# Substitutions in a minibinder against the small subunit of propanediol dehydratase

The surface covered by the starting binder is largely helical, with hydrophobic patches bordered by arginines and aspartates. It belongs to the small subunit of propanediol dehydratase from *Citrobacter freundii*, and the binder is a helical protein of 93 residues.

Target sequence: MNTDAIESMVRDVLSRMNSLQGESATPVAASSSAHTAKVTDYPLANKHPEWVKTATNKTLDDFTLENVLSNKVTAQDMRITPETLRLQAEIAKDAGRDRLAMNFERAAELTAVPDDRILEIYNALRPYRSTKDELMAIADDLENRYQAKICAAFVREAAALYVERKKLKGDD

Starting binder: QEMSFFAQLQALLLALATQGPKEKRRAIFKQLVKMVKNEKQFELLKLALVNVMETGLDMYEDGEMSKEELEEFIKVGSEEMEILDKEEEKLKQ

Backbone model:
Amino acid sequence: MNTDAIESMVRDVLSRMNSLQGESATPVAASSSAHTAKVTDYPLANKHPEWVKTATNKTLDDFTLENVLSNKVTAQDMRITPETLRLQAEIAKDAGRDRLAMNFERAAELTAVPDDRILEIYNALRPYRSTKDELMAIADDLENRYQAKICAAFVREAAALYVERKKLKGDD
Amino acid sequence: QEMSFFAQLQALLLALATQGPKEKRRAIFKQLVKMVKNEKQFELLKLALVNVMETGLDMYEDGEMSKEELEEFIKVGSEEMEILDKEEEKLKQ
């Protein structure tokens, strides 16, 4: 993935944000009483800080500016295990935050995928970059080599959408 | 086996942005930037940050995040992207 691709992705995020902020919040689903949870019930890090630990047994309370500057907390302490990510997904799901839960599950799956492969896959998912067969092969690779079933499903969904919307290689 | 830098970064940023204290996000981000040594690692960190911001937009659309929460979430993400761009320029010099 190159700098132009990332700049395009950032521009798309900001454009999407502006579009969403222009929509009325008239259907106030986010403010409904059914979606209100106590701060003490969520998030996991406040209620069970020992469940949100790095691979070096550090918690979020250990990550202060003073500790970082004094090297009590370093880059190695920032690594989170796939087991912790899946636990966070379970808590998010229990709190009714299914989208957040899905993102934690994907992150847990991606911990096994090499960085070079991650960059290749994101580049292949850009519009007009891949054939349907290439995207399906990526999904199969994610599922079969890395046991990344949620990521594979996402890629298969993208492939089907790109067929429908004419965003495959050669469609531009 | 070493876990993916991108996946660890994305998960940490998501945990801090949605479930942790916001001031901790700044401290951790500063440390992450100090870890980045080459163009590929800058690419991975920028990609993780984009994915974090996209997650916030998705949460807002599904009613999991308020409009005010989204505005702050994206503002912090944009500031972090600017810092990454500046630090990347230093590396190229």

All structures and binding outcomes here are predictions, with no experimental measurements behind them. Each step makes substitutions in the baseline, the best binder so far, and only improvements are carried forward.

## Leu47→Tyr, Tyr60→Arg, Ile74→Val

The variant carrying Leu47→Tyr, Tyr60→Arg and Ile74→Val roughly keeps its predicted affinity. Binder Tyr47 retains target Met9 and Tyr122, reaches Ile6 and Leu119, and hydrogen-bonds to Arg126. Binder Arg60 adds hydrogen bonds to target serines, while Val74 still meets target Met17. The added contacts bring no evident net benefit.

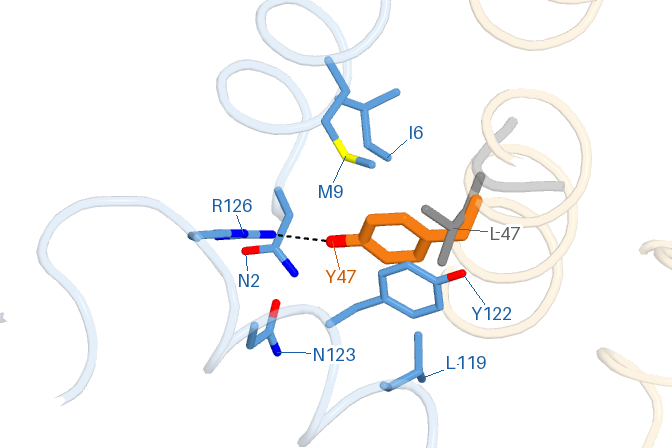
Leu47→Tyr, with the old side chain gray, the new one orange, and target residues including Met9, Tyr122 and Arg126 blue. Here and below, any dashes link polar atoms that lie close in one sampled model; the text goes by what most predictions agree on, which may be fewer bonds.

## Gln31→Leu, Asp58→Glu, Met65→Ile

Introducing Gln31→Leu, Asp58→Glu and Met65→Ile leaves computed affinity about the same. In a shifted pose, binder Leu31 adds packing against target Phe63, whereas Glu58 lacks the aspartate's salt bridge to target Arg16. Binder Ile65 only grazes the target. Gain and loss may cancel.

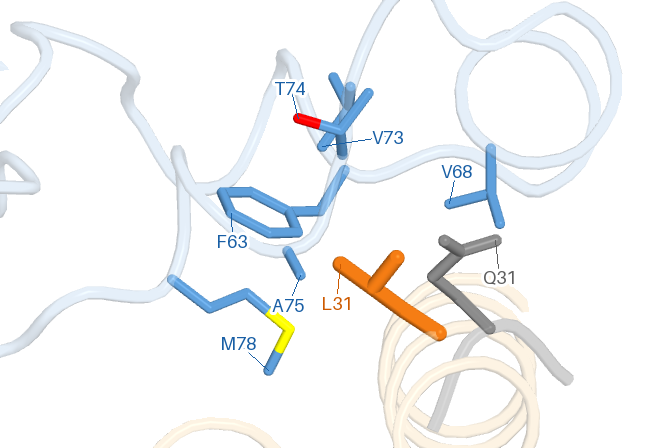
Gln31→Leu with target Phe63, Val68, Thr74 and Met78.

## Gly20→Val, Asn51→Lys

Engineered into the baseline, Gly20→Val and Asn51→Lys loosen predicted binding. Binder Lys51 stays against target Tyr122 but loses the asparagine's hydrogen bond, and Val20 merely brushes target Leu60. Either the missing bond or the loss of a flexible loop glycine could be responsible.

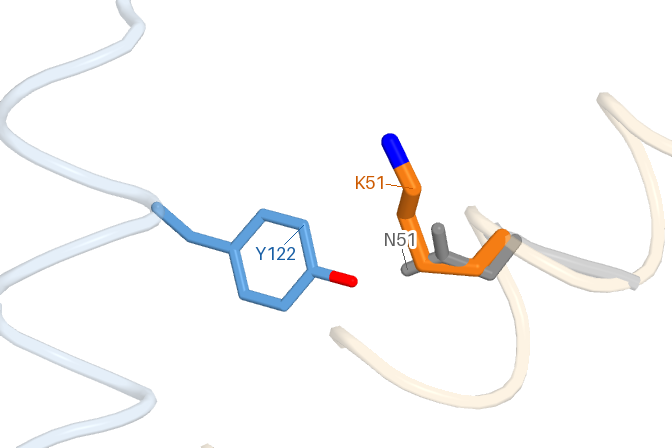
Asn51→Lys beside target Tyr122.

## Glu2→Gly, Gln31→Leu

The modelled effect of Glu2→Gly and Gln31→Leu is essentially neutral. Binder position 2 is peripheral with either residue. Binder Leu31 keeps target Val68 and trades Thr74 and Met78 for Thr64 and Leu65, apparently an exchange of similar surfaces.

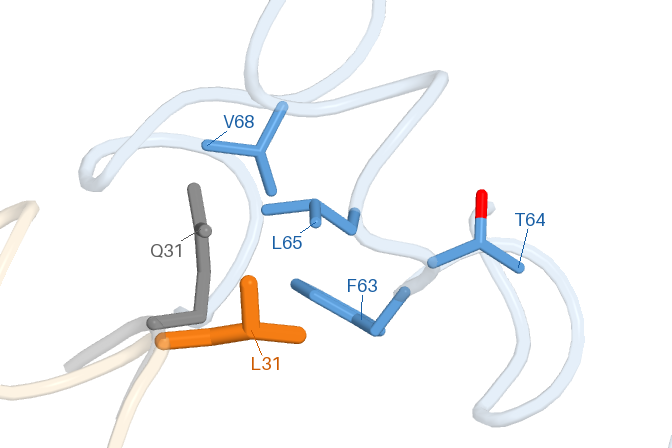
Gln31→Leu near target Thr64, Leu65 and Val68, with the old binder laid onto the new pose.

## Glu54→Asn, Gly63→Tyr

Together, Glu54→Asn and Gly63→Tyr are predicted to stabilize binding, and this variant becomes the baseline. The contacts do not explain why. Binder Asn54 scarcely reaches target Val13, against which the glutamate rested, and binder Tyr63 finds no lasting partner.

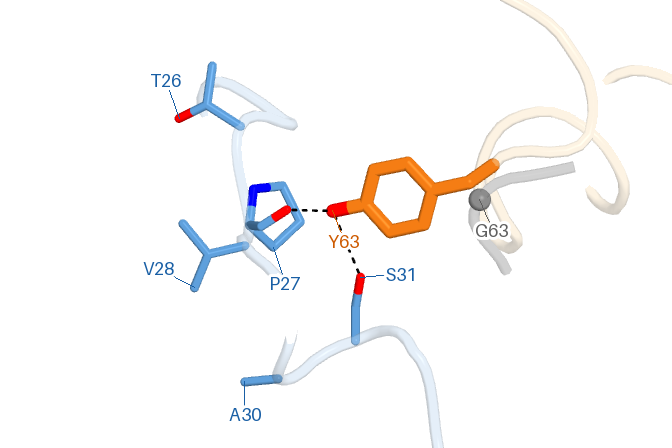
Gly63→Tyr with target Thr26, Pro27 and Val28.

## Met3→Ile, Ile28→Leu, Gln31→Leu

The Met3→Ile, Ile28→Leu and Gln31→Leu variant holds about the same predicted affinity. Binder Ile3 keeps target Thr111 but releases Ile80, Thr81 and Pro82. Both new leucines lie against target Phe63 and give up Met78. The lost packing seems dispensable in this arrangement.

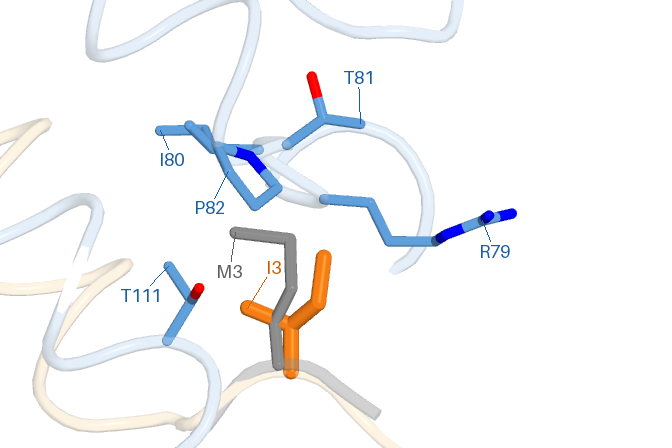
Met3→Ile with target Ile80, Thr81, Pro82 and Thr111.

## Gln10→Glu, Tyr63→Gly, Lys75→Glu

Introducing Gln10→Glu, Tyr63→Gly and Lys75→Glu raises predicted affinity, and all three are carried forward. Where the glutamine hardly met the target, binder Glu10 forms a salt bridge with target Arg106. The pose shifts, and binder Asp62 regains a salt bridge to target Arg99. Charge pairing is a plausible cause, since binder positions 63 and 75 make no steady contact, but no variant isolates it.

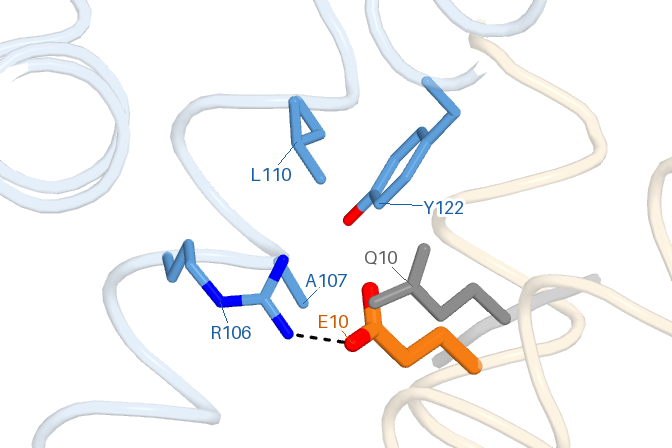
Gln10→Glu with target Arg106, Leu110 and Tyr122.

## Asn51→Lys, Leu57→Pro

Built into the new baseline, Asn51→Lys and Leu57→Pro roughly preserve modelled binding. Binder Lys51 again loses the hydrogen bond to target Tyr122 and now sits near the like charge of Arg106, while Pro57 meets target His35. The binder adopts a different pose, which may offset the unfavorable chemistry.

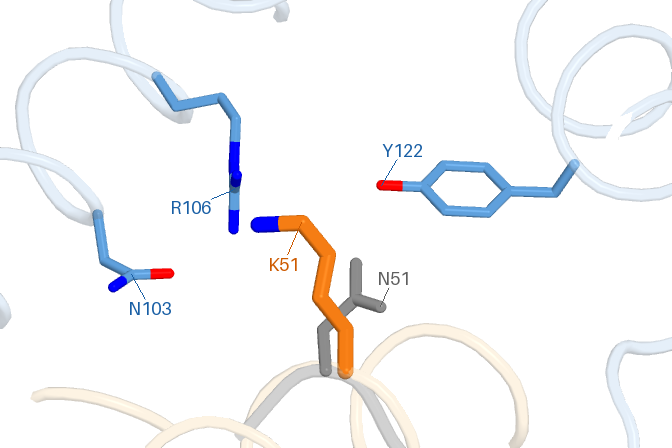
Asn51→Lys near target Arg106 and Tyr122, with the old binder laid onto the new pose.

## Asn54→Glu, Thr55→Asn

Judged against the baseline, the computed effect of Asn54→Glu and Thr55→Asn is about neutral. Binder position 54 has no steady partner either way, and Asn55 touches target Asn103 without the threonine's hydrogen bond. As the pose shifts, the binder's Met3 backbone bonds to target Arg16 and its Phe5 reaches target Val13, perhaps in compensation.

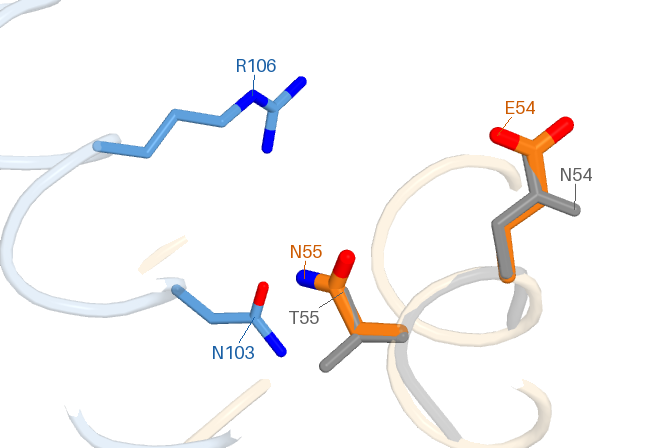
Thr55→Asn and Asn54→Glu with target Asn103 and Arg106, the old binder overlaid on the new pose.

## Leu57→Pro, Asp58→Glu

Leu57→Pro with Asp58→Glu is predicted to stabilize the complex, and both enter the baseline. Local contacts offer little explanation: binder position 57 remains without a steady partner, and position 58 still rests on target Arg99. In the shifted pose, binder Met3 gains a backbone hydrogen bond to target Arg16, and Phe5 packs against target Val13 and Arg16. Proline may reshape the binder's third helix, although similar contacts arose in the previous step without benefit.

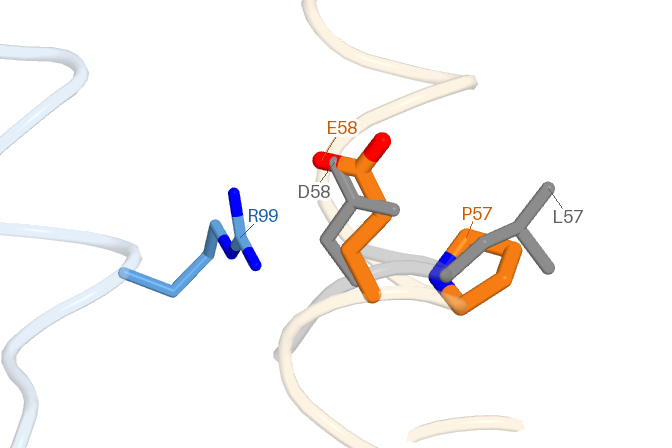
Asp58→Glu and Leu57→Pro with target Arg99, the old binder overlaid on the new pose.

## Leu12→Trp, Leu32→Phe, Glu64→Asp

The Leu12→Trp, Leu32→Phe and Glu64→Asp variant suffers a large loss of predicted affinity. Binder Leu12 lay against Met9, Val10 and Val13 of the target's N-terminal helix; in a shifted pose, both new aromatic rings lie by target Met78 instead. The shorter binder Asp64 loses hydrogen bonds to the backbone of target Asp98, Arg99 and Leu100. Excess bulk and insufficient reach may both contribute.

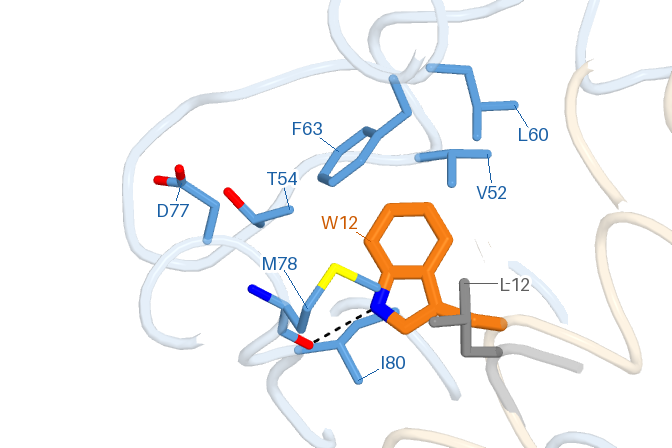
Leu12→Trp near target Leu60, Phe63 and Met78, with the old binder laid onto the new pose.

## Ile28→Leu, Gln31→Leu

Introducing Ile28→Leu and Gln31→Leu sharply lowers computed affinity. These binder positions leave target Val10 and Leu14 for Phe63, Val68 and Met78, and binder Met3 and Phe5 lose target Arg16. The pair was tolerated alongside Met3→Ile, when it already faced the region around target Phe63, so its cost here may lie in disturbing the newer arrangement.

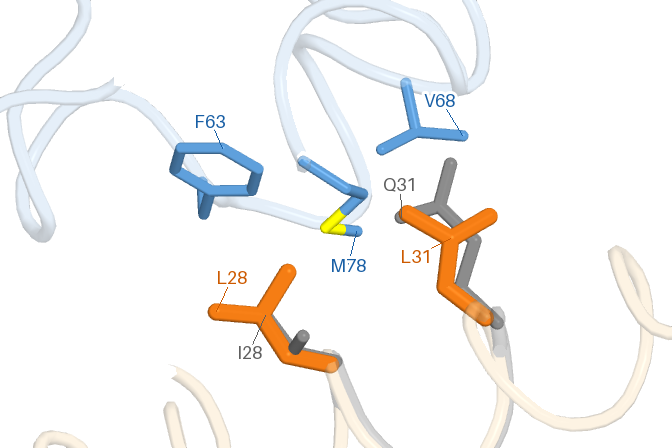
Gln31→Leu and Ile28→Leu with target Phe63, Val68 and Met78, the old binder overlaid on the new pose.

## Met3→Thr, Met35→Trp

Placed in the baseline, Met3→Thr and Met35→Trp broadly preserve predicted binding. Binder Thr3 keeps the hydrogen bond to target Arg16, which uses the binder's backbone and so need not depend on the side chain. Binder Trp35 retains target Leu14 and exchanges Met17 for Leu69, suggesting room for a large ring.

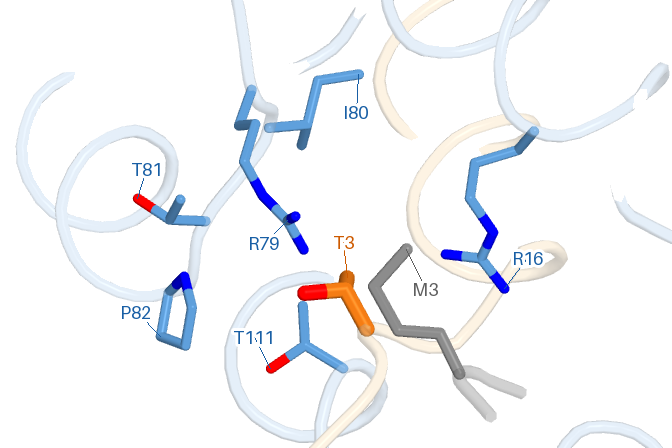
Met3→Thr with target Arg16, Pro82 and Thr111.

## Ser4→Leu, Gln8→Ile, Asn51→Met

The effect of Ser4→Leu, Gln8→Ile and Asn51→Met on modelled binding is a large reduction. These substitutions remove side-chain hydrogen bonds to target Asp115, Arg16 and Tyr122, respectively, and the pose shifts. Binder Leu4 and Ile8 gain hydrophobic packing, which apparently cannot replace the directional polar contacts. The share of each substitution is unresolved.

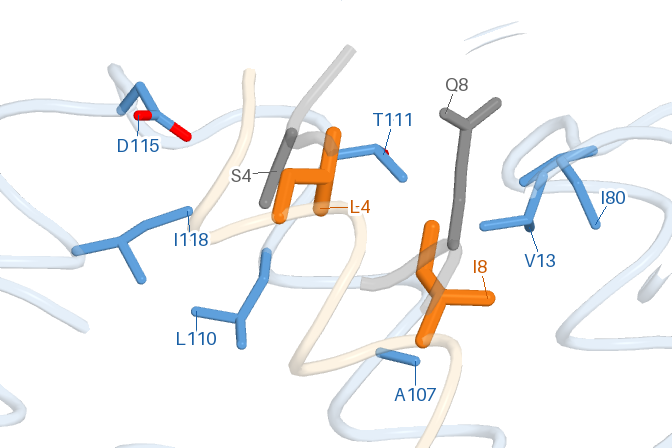
Ser4→Leu and Gln8→Ile with target Ile80, Leu110, Thr111 and Asp115.

## Gln19→Leu, Leu44→Arg

Gln19→Leu with Leu44→Arg is predicted to be strongly destabilizing for binding. Binder Arg44 forms salt bridges with target Asp115 and Asp116 but forfeits the packing on Leu119. Binder Leu19 moves from target Met1 to Leu65, and binder Met3 and Phe5 again lose target Arg16. The rearrangement seems to outweigh the new charge pairs.

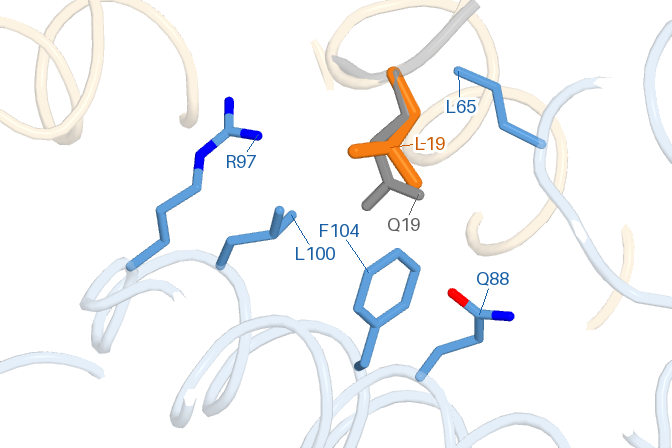
Gln19→Leu with target Leu65, Leu100 and Phe104, the old binder overlaid on the new pose.

## Ala15→Glu, Asn51→Met, Glu58→Asp

The Ala15→Glu, Asn51→Met and Glu58→Asp variant loses predicted affinity. Binder Glu15 and Asp58 gain hydrogen bonds to target Gln88 and His48, respectively. However, as the pose shifts, binder Met51 and Phe6 both lose target Tyr122, which may be the greater cost.

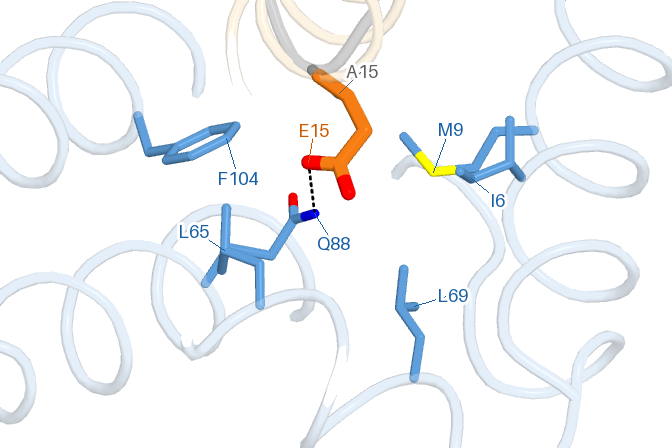
Ala15→Glu near target Met9 and Gln88, with the old binder laid onto the new pose.

## Ile28→Leu, Thr55→Ala, Asp62→Ala

Introducing Ile28→Leu, Thr55→Ala and Asp62→Ala slightly lowers expected affinity. The alanines remove a hydrogen bond to target Asn103 and a salt bridge to Arg99, so these contacts appear to contribute modestly. Binder Leu28 stays on target Val10, suggesting that the earlier sharp loss with both leucines depended on binder Leu31 or on the pairing.

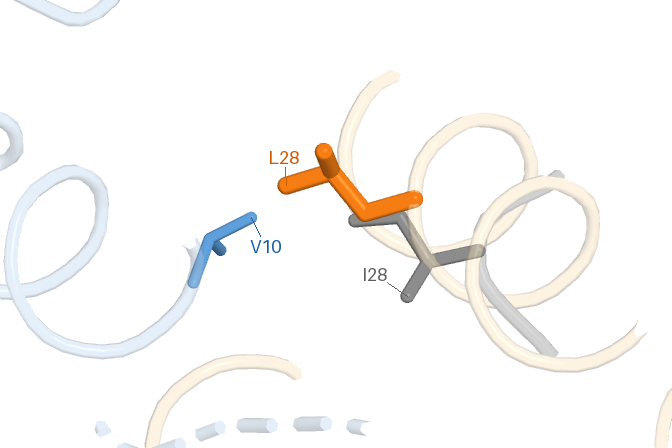
Ile28→Leu beside target Val10.

## The resulting binder and its interface

The best design carries Gln10→Glu, Glu54→Asn, Leu57→Pro, Asp58→Glu and Lys75→Glu. It is predicted to bind far better than the starting binder, and its interface is modelled with confidence.

Final binder: QEMSFFAQLEALLLALATQGPKEKRRAIFKQLVKMVKNEKQFELLKLALVNVMNTGPEMYEDGEMSKEELEEFIEVGSEEMEILDKEEEKLKQ

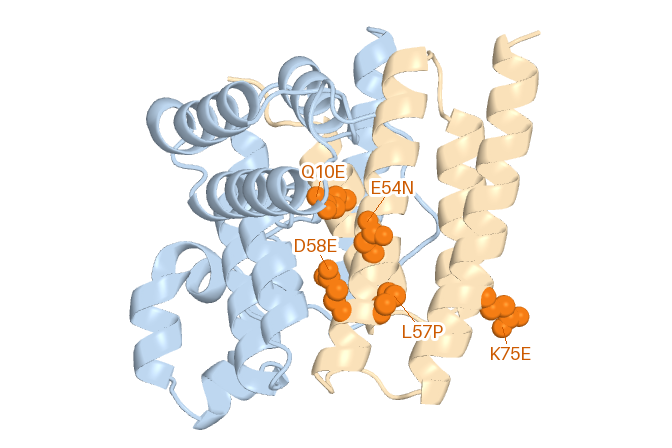
The whole final complex, with the target pale blue, the binder pale orange, and side chains that differ from the start as orange spheres.

The predictions favor a binder that holds the target's N-terminal helix with fitted hydrophobic side chains at Phe5, Leu12 and Ile28, supported by Gln31 and a large nonpolar residue at position 35. Binder Phe6 and Leu44 cover another hydrophobic patch, formed by target Leu110, Ile118, Leu119 and Tyr122.

Around this packing, the favored design has hydrogen-bonding side chains at Ser4, Gln8 and Asn51, acids at positions 10 and 62 facing target Arg106 and Arg99, and a glutamate at position 64 long enough to reach the target's backbone.

Although substitutions were always combined, the predictions argue against aromatic bulk at binder positions 12 and 32, paired leucines at 28 and 31, nonpolar replacements at 4, 8 and 51, and leucine at 19 with arginine at 44. Every large predicted loss comes with a shifted pose that breaks the bond between the binder's Met3 backbone and target Arg16, so new contacts appear worthwhile only if they leave that arrangement intact.